The target was a 170-residue sequence from a Chloroflexota protein of the HicB family, the antitoxins of a type II toxin-antitoxin system.

Target sequence: MDKSINYYMSLPYTIEMQRDPEAGWFVRVKELRGCLSQGDTPEEAIEMIQEAMELWLEASLEDNLPIPEPRSDEDYSGKFVVRVPRSLHRELVEEAERQGVSLNQYINVALARSVGRLTPRLQRTHMASAPMAVHDERVPYPASPLGTEQRDEPPADRPDADQRGQREEP

The site comprised an acidic helix running from Glu51 to Asp63, strands bearing Asp20, Phe26, Leu36, Ser37 and Gln38, and loops that included Glu22, Arg33 and Gly34. The binder was a 71-residue miniprotein.

Starting binder sequence: MLSEEEIEKLQRKIRKEFQKDLLRYYRENDKPPDDPKEIKKLKKKVRAILENVNSPSELSEAFDEVKKLFA

Folding the sequences together gives this model.
């Protein structure tokens, strides 16, 4: 199937914007390295990045360069495994129990906040009891290389969600 | 004596050349251009080049000036 500029322009690419006190608005397309622009207002920046995308795509198609496509939610199972310090694991379990929610539910709220998903629609059981922002600043990961092997989202029960890689000594 | 539309077409060709040079620069270097100050400087220099183009015969020189931004 031939992929045209119209095909790529219709994909859900992520546009990132940053305000600069002197330059106005810096804007880039996350998935298209080198596709960037600037505008004096947010509206202008959006117009400019659309032209920059067209030009980026034209150049890449003319030169037969690979064009990355944005990932969709269908590429992600929603389940993954992370390794955390034992003390943090205990604190998370204890806090989830105190709040009357599953560990999975508690962690999902914390992670959503960490990536900038604000949930001001108060689902009172989750937000009213949670500490404000587990992190003031983004901490990408604990320094563990295990973060992407499996995504696991057990709904509410914890009969055996055993994360044995985190309990065993090498 | 080019119309506004004709000038815009020339300027779009220069902006396309800038995007191609930026893409090439990015592939040849490990660091993306992600410093807002540097992007502002590049955009300002490109704007100066665009403002000096009044005829199609000036495109070759404009393309060379854009390429020098990444030298």
């Amino acid at each position: 199937m031939d992929k045209s500029i119209n095909y790529y322009m219709s994909l859900p690419y992520t546009i990132e914007m940053q305000r600069d006190p002197e330059a106005g608005w810096f804007v880039r397309v996350k998935e298209l390295r080198g596709c960037l622009s600037q505008g004096d207002t947010p509206e202008e920046a959006i117009e400019m990045i659309q032209e920059a995308m067209e030009l980026w795509l034209e150049a890449s198609l003319e030169d037969n360069l690979p064009i990355p496509e944005p990932r969709s939610d269908e590429d992600y199972s929603g389940k993954f495994v992370v390794r955390v310090p034992r003390s943090l694991h205990r604190e998370l379990v204890e806090e989830a129990e105190r709040q009357g929610v599953s560990l999975n539910q508690y962690i999902n709220v914390a992670l959503a906040r960490s990536v900038g998903r604000l949930t001001p629609r108060l689902q009172r059981t989750h937000m009213a009891s949670a500490p404000m922002a587990v992190h003031d600043e983004r901490v990408p990961y604990p320094a563990s290389p295990l973060g992407t092997e499996q995504r696991d989202e057990p709904p509410a029960d914890r009969p055996d969600a055993d994360q044995r890689g985190q309990r065993e000594e090498p | 004596m080019l119309s506004e539309e004709e000038i815009e077409k020339l300027q779009r060709k220069i902006r396309k050349e800038f995007q191609k040079d930026l893409l090439r620069y990015y592939r040849e270097n490990d660091k993306p251009p992600d410093d807002p100050k540097e992007i502002k400087k590049l955009k300002k220099k490109v704007r100066a080049i665009l403002e000096n183009v009044n005829s199609p015969s000036e495109l070759s020189e404009a393309f060379d000036e854009v390429k020098k931004l990444f030298a």

The binder's first helix lay against the target's acidic helix and the loop around target Arg33, while its second helix met the strands. All structures described here, and all gains, losses and ties in binding, were computed rather than measured. Each mutant was made from, and compared with, the best design up to that point, termed the baseline.

In the I39V mutant, the binder's predicted hold on the target was stronger. Ile39, in the second helix, had rested on target Phe26 and Leu36. Valine kept both contacts and added target Ser37, and binder Lys20 gained a salt bridge to target Glu62. A side chain shorter by one carbon may have let the helix settle more comfortably against the strands. I39V entered the baseline.

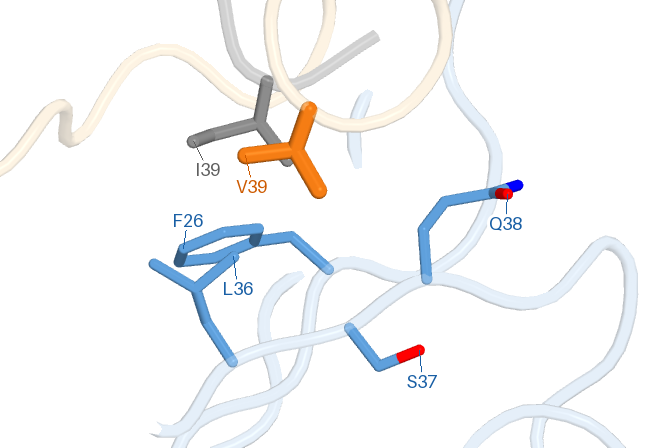
I39V beside target Phe26, Leu36, Ser37 and Gln38, with the old side chain gray, the new one orange and target residues blue, as in all close-ups. Dashes in these pictures mark polar contacts in a single prediction; the text follows the consensus of the predictions, so the two can differ.

After D30N, the computed affinity was about the same. Asp30, in the loop between the binder's first two helices, had formed a salt bridge and a backbone hydrogen bond with target Arg33. The neutral asparagine made no lasting contact, and binder Gln19 lost its packing on target Trp56. The charge pair therefore seemed to contribute little in this baseline, which was left unchanged.

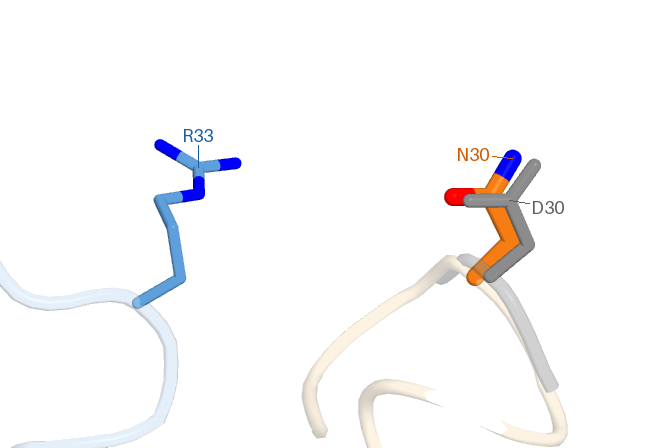
D30N beside target Arg33.

With K16P applied, predicted binding was greatly reduced. Lys16, in the first helix, had lain against target Leu55 and formed salt bridges with target Glu58 and Glu62. The mutant could not be placed reliably on the target. Proline removes the charge and cannot donate a backbone hydrogen bond, so it probably also distorted the helix. It was not retained.

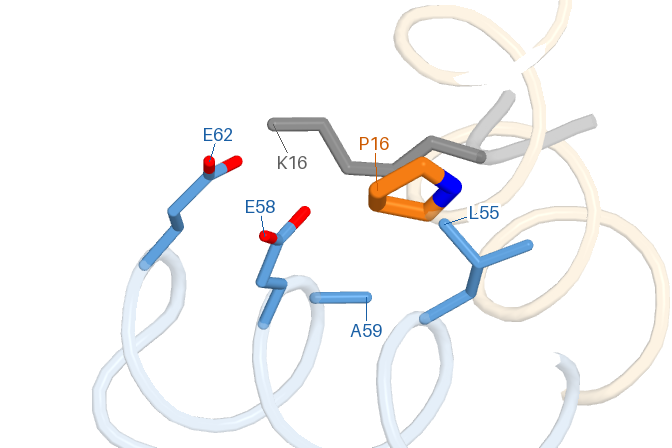
K16P overlaid on the earlier pose, with target Leu55, Glu58, Ala59 and Glu62.

In the L22Y mutant, the modelled hold on the target was weaker. Leu22 of the first helix had packed against target Leu36. Tyrosine kept that contact and reached target Gly34, but the binder shifted position, suggesting that the larger, more polar ring was not easily accommodated. Leucine was kept.

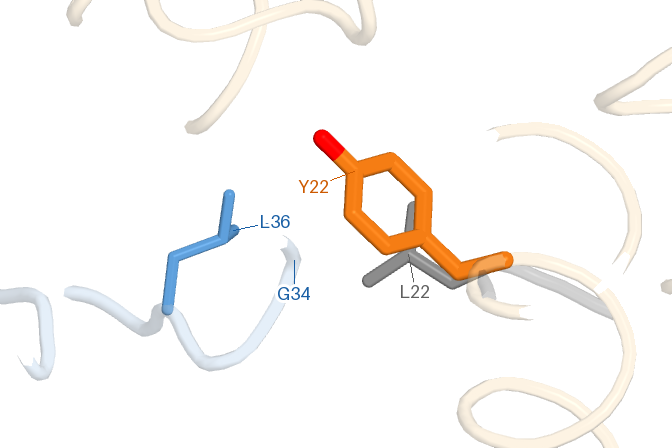
L22Y beside target Gly34 and Leu36.

After R15G, Q19N and L22P were introduced together, the predicted affinity was far lower. In the baseline, binder Arg15 had paired with target Glu51, Gln19 had lain on target Leu55 and Trp56, and Leu22 had met target Leu36. No dependable binding mode emerged for the mutant. Glycine and proline both destabilize helices, so damage to the first helix was plausible, although the substitutions could not be judged separately. None was kept.

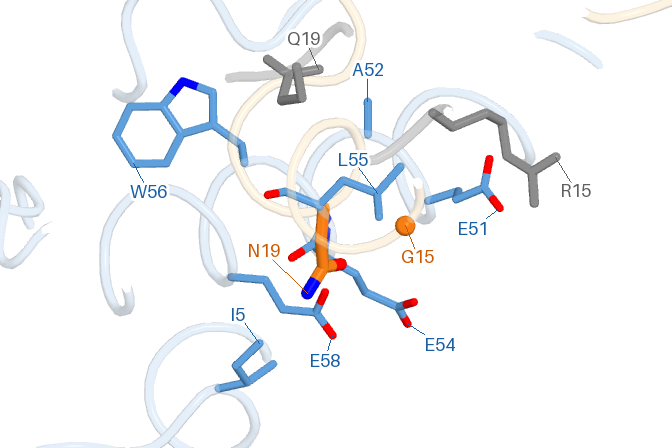
Q19N and R15G overlaid on the earlier pose, with target residues including Glu51, Ala52, Leu55 and Trp56.

With R12L applied, binding was predicted to be reduced. Arg12, early in the first helix, had formed salt bridges with target Glu54 and Glu58 while packing on target Leu55. Leucine made none of these contacts and only grazed target Glu51. A short hydrocarbon side chain presumably lacked both the reach and the charge suited to this acidic surface, and arginine stayed.

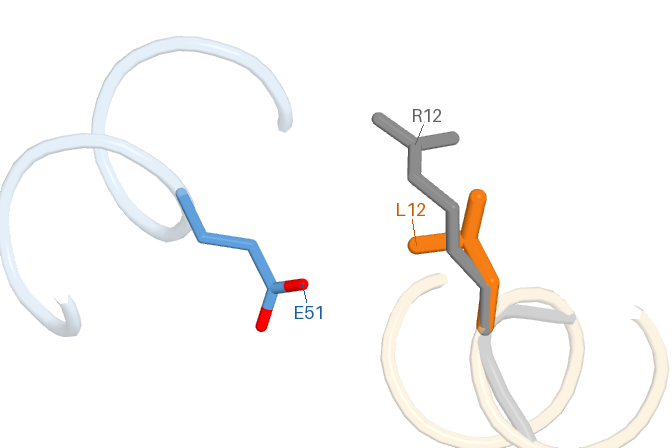
R12L beside target Glu51, with the earlier binder overlaid on the new pose.

In the Y26A mutant, the computed hold on the target was stronger. Tyr26, near the end of the first helix, had packed against target Arg33, Gly34 and Leu36, whereas alanine only brushed Gly34. The contacts alone did not explain the gain. Removing the ring may have relieved crowding against the target loop, and alanine also favors helical structure. Y26A joined I39V in the baseline.

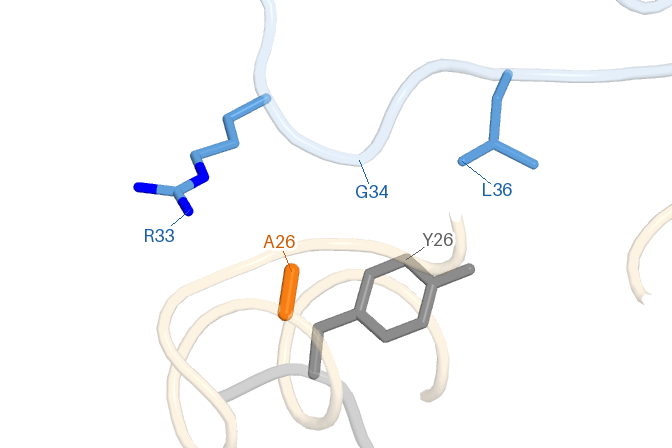
Y26A beside target Arg33, Gly34 and Leu36.

After Q19E, the modelled affinity was much lower. Binder Gln19 had hydrogen-bonded to the backbone of target Gly34 and packed on target Leu55 and Trp56. Glutamate retained only the Leu55 contact and brought a negative charge close to target Glu51. The binder moved, and its Arg12 lost contact with target Glu54 and Leu55. Because the two side chains are nearly the same shape, charge repulsion and loss of the amide donor were the likely causes. The mutant was discarded.

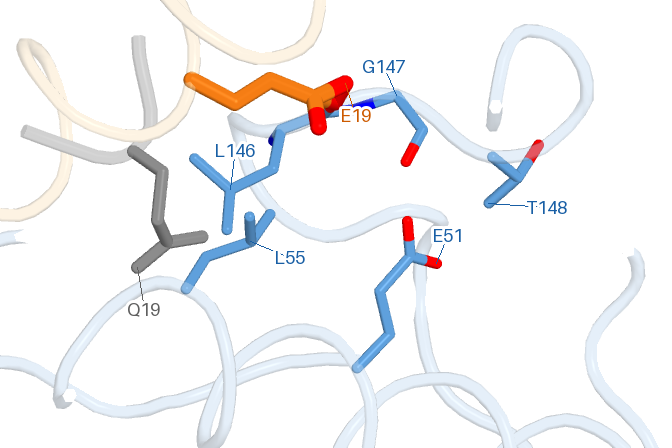
Q19E with target residues including Glu51 and Leu55, and the earlier binder overlaid on the new pose.

With K16H applied, computed binding was reduced. Histidine still packed on target Leu55 and Glu58, as Lys16 had, but the salt bridges to target Glu58 and Glu62 disappeared. Histidine is shorter and mostly uncharged at neutral pH, so the result suggested that packing alone could not replace the positive charge. Lysine remained.

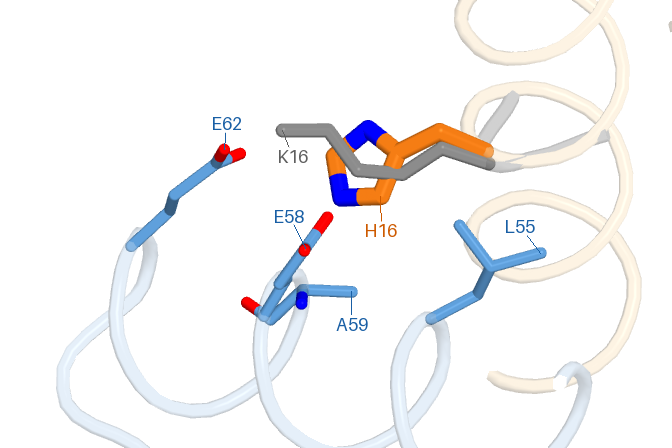
K16H beside target Leu55, Glu58, Ala59 and Glu62.

In the V39L mutant, the predicted hold on the target was weaker. Leucine preserved valine's contacts with target Phe26, Leu36 and Ser37 and extended to target Gln38, but binder Lys37 lost its salt bridge to target Asp20. Together with the earlier comparison against isoleucine, this implied that extra bulk here hindered the seating of the second helix. Valine was retained.

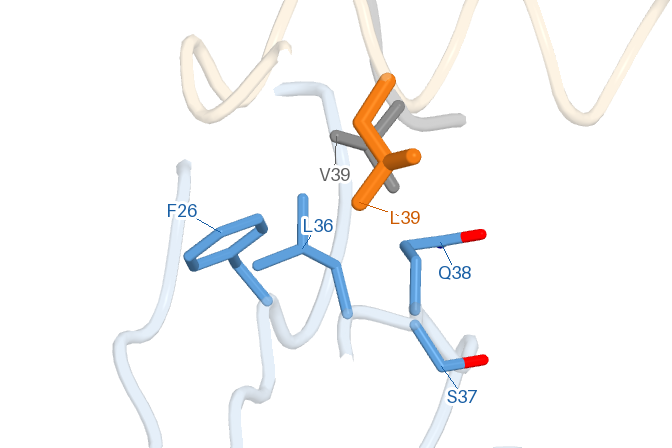
V39L beside target Phe26, Leu36, Ser37 and Gln38.

After K20R, the computed affinity was higher. Lys20, in the first helix, had packed on target Ala59 and paired with target Glu62. Arginine kept both interactions and added packing and a salt bridge with target Asp63, probably because its longer side chain and broad guanidinium group could span neighboring carboxylates. Meanwhile, binder Gln19 exchanged its contacts with target Gly34 and Trp56 for target Ala52, and binder Ala26 came to rest on target Arg33. K20R was carried forward.

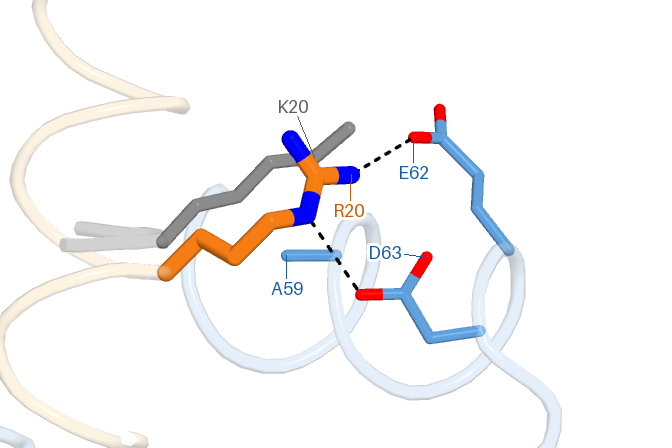
K20R beside target Ala59, Glu62 and Asp63.

With A26K applied, binding was expected to be reduced. Lysine preserved the backbone hydrogen bond that Ala26 had made to target Arg33, but packed on target Gly34 instead of Arg33. The binder shifted, and its Asp30 traded a backbone hydrogen bond to Arg33 for a salt bridge. As with tyrosine, a large side chain appeared to fit poorly here, and a positive charge near the arginine may have added to the cost. Alanine stayed.

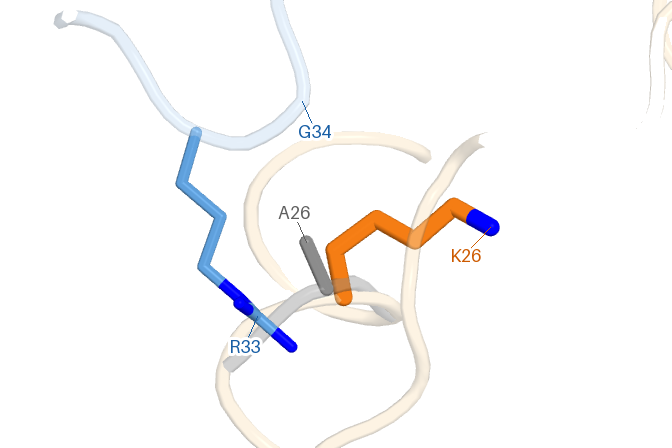
A26K beside target Arg33 and Gly34.

In the mutant combining R20E, D34N and V39I, the modelled hold on the target was far weaker. Glu20 still touched target Ala59, but lost arginine's salt bridges to target Glu62 and Asp63 and set a like charge beside Glu62. Asn34, in the binder loop, barely reached target Phe26, much as aspartate had. Ile39 added a contact with target Ser37 but restored a residue that had fared worse than valine. The charge reversal was the likeliest main cause, though it was not tested alone. The baseline was unchanged.

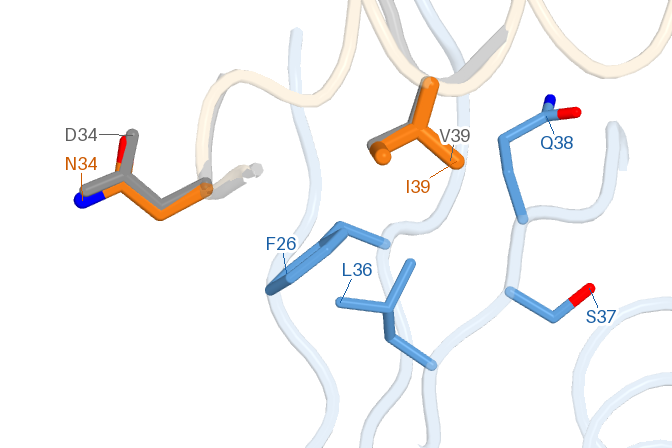
V39I and D34N near target Phe26, Leu36, Ser37 and Gln38, with the earlier binder overlaid on the new pose.

After R15Y, P32A and D34E were made together, the predicted affinity was much lower. Tyr15 packed on target Leu55 and gave up the salt bridge that arginine had made with target Glu51. In the binder loop, Ala32 remained as peripheral as proline had been, while Glu34 gained a salt bridge to target Arg28. Loss of the Glu51 pairing or a more flexible loop could have been responsible, but the effects were not separable. All three substitutions were dropped.

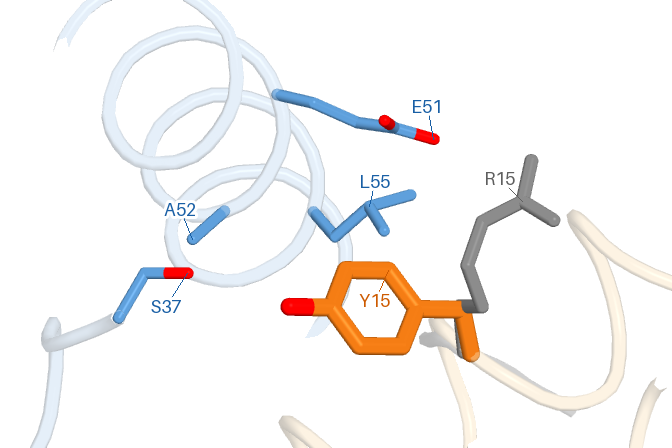
R15Y beside target Ser37, Glu51, Ala52 and Leu55.

With R12F applied, modelled binding was sharply reduced. Phenylalanine maintained the packing on target Leu55 but could not reproduce the salt bridges from Arg12 to target Glu54 and Glu58. Farther along the helix, binder Arg20 and Ala26 lost their packing on target Asp63 and Arg33, respectively. Like R12L, this mutant pointed to a need for positive charge, and it was not kept.

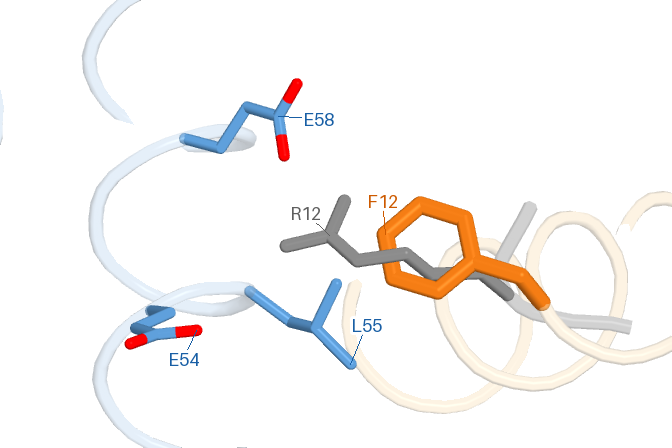
R12F beside target Glu54, Leu55 and Glu58.

In the mutant carrying L23G, K37R and K43L, the predicted hold on the target was stronger. In the second helix, Arg37 kept lysine's salt bridge to target Asp20 and added one to target Glu22. Leu43 gave up lysine's hydrogen bond to the backbone of target Gln38 but packed on both Ser37 and Gln38. In the first helix, Gly23 largely relinquished leucine's contact with target Trp56, while binder Leu22 gained target Gly34. Better charge pairing, broader packing or reduced bulk might each have helped, and no mutant distinguished them. All three substitutions entered the baseline.

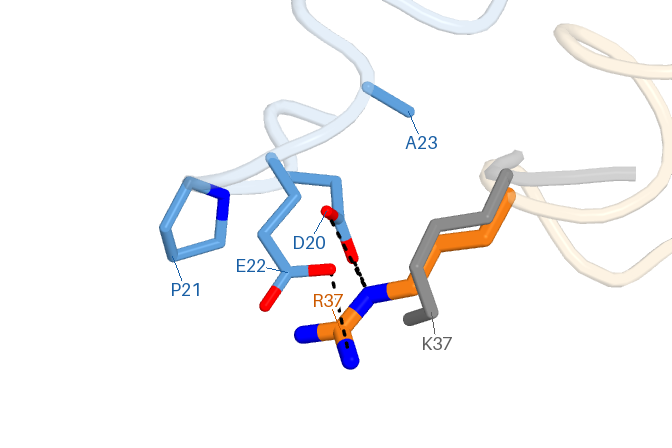
K37R beside target Asp20, Pro21, Glu22 and Ala23.

After D30W, the computed affinity was far lower. Asp30 had again made a salt bridge and a backbone hydrogen bond with target Arg33, whereas the tryptophan mutant yielded no reliable placement. Since asparagine had been tolerated in an earlier baseline, the bulky indole, perhaps by disturbing the binder loop, was a more plausible cause than loss of charge alone. Aspartate was retained.

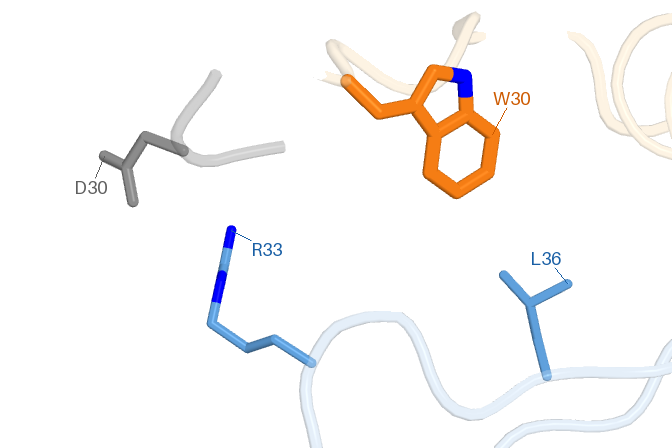
D30W overlaid on the earlier pose, with target Arg33 and Leu36.

The best design overall carried K20R, L23G, Y26A, K37R, I39V and K43L. It was predicted to bind far better than the starting design, and its interface was modelled with confidence.

Final binder sequence: MLSEEEIEKLQRKIRKEFQRDLGRYARENDKPPDDPREVKKLLKKVRAILENVNSPSELSEAFDEVKKLFA

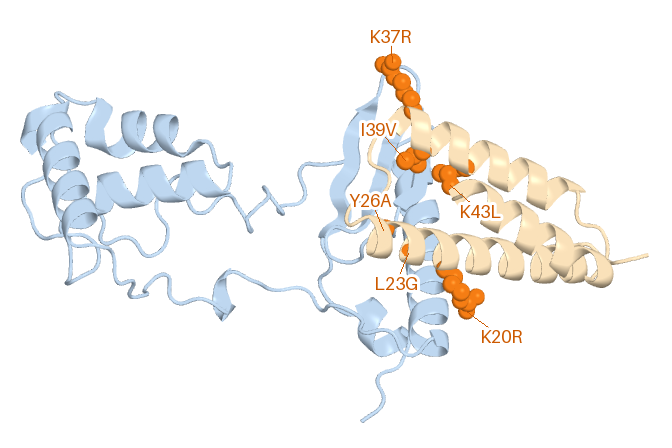
The final complex, with the target pale blue, the binder pale orange and side chains that differ from the start shown as orange spheres.

Taken together, the predictions favored an intact first helix presenting long, positive side chains to the target's acidic helix. Binder Arg12 and Lys16 met target Glu58, Lys16 and Arg20 met target Glu62, and Arg20 also reached target Asp63. Binder Arg15 paired with target Glu51, and Arg37 with target Asp20 and Glu22, although these positions were varied only in combinations, as were Gly23 and Leu43. Elsewhere, the predictions favored modest size and no charge: glutamine at binder position 19 over target Leu55, leucine at 22 and valine at 39 against target Leu36, and alanine at 26 beside target Arg33. Position 30 accepted a small polar residue. They disfavored negative charge facing the acidic helix, uncharged replacements at 12 and 16, proline within the first helix, and added bulk at 22, 26, 30 and 39.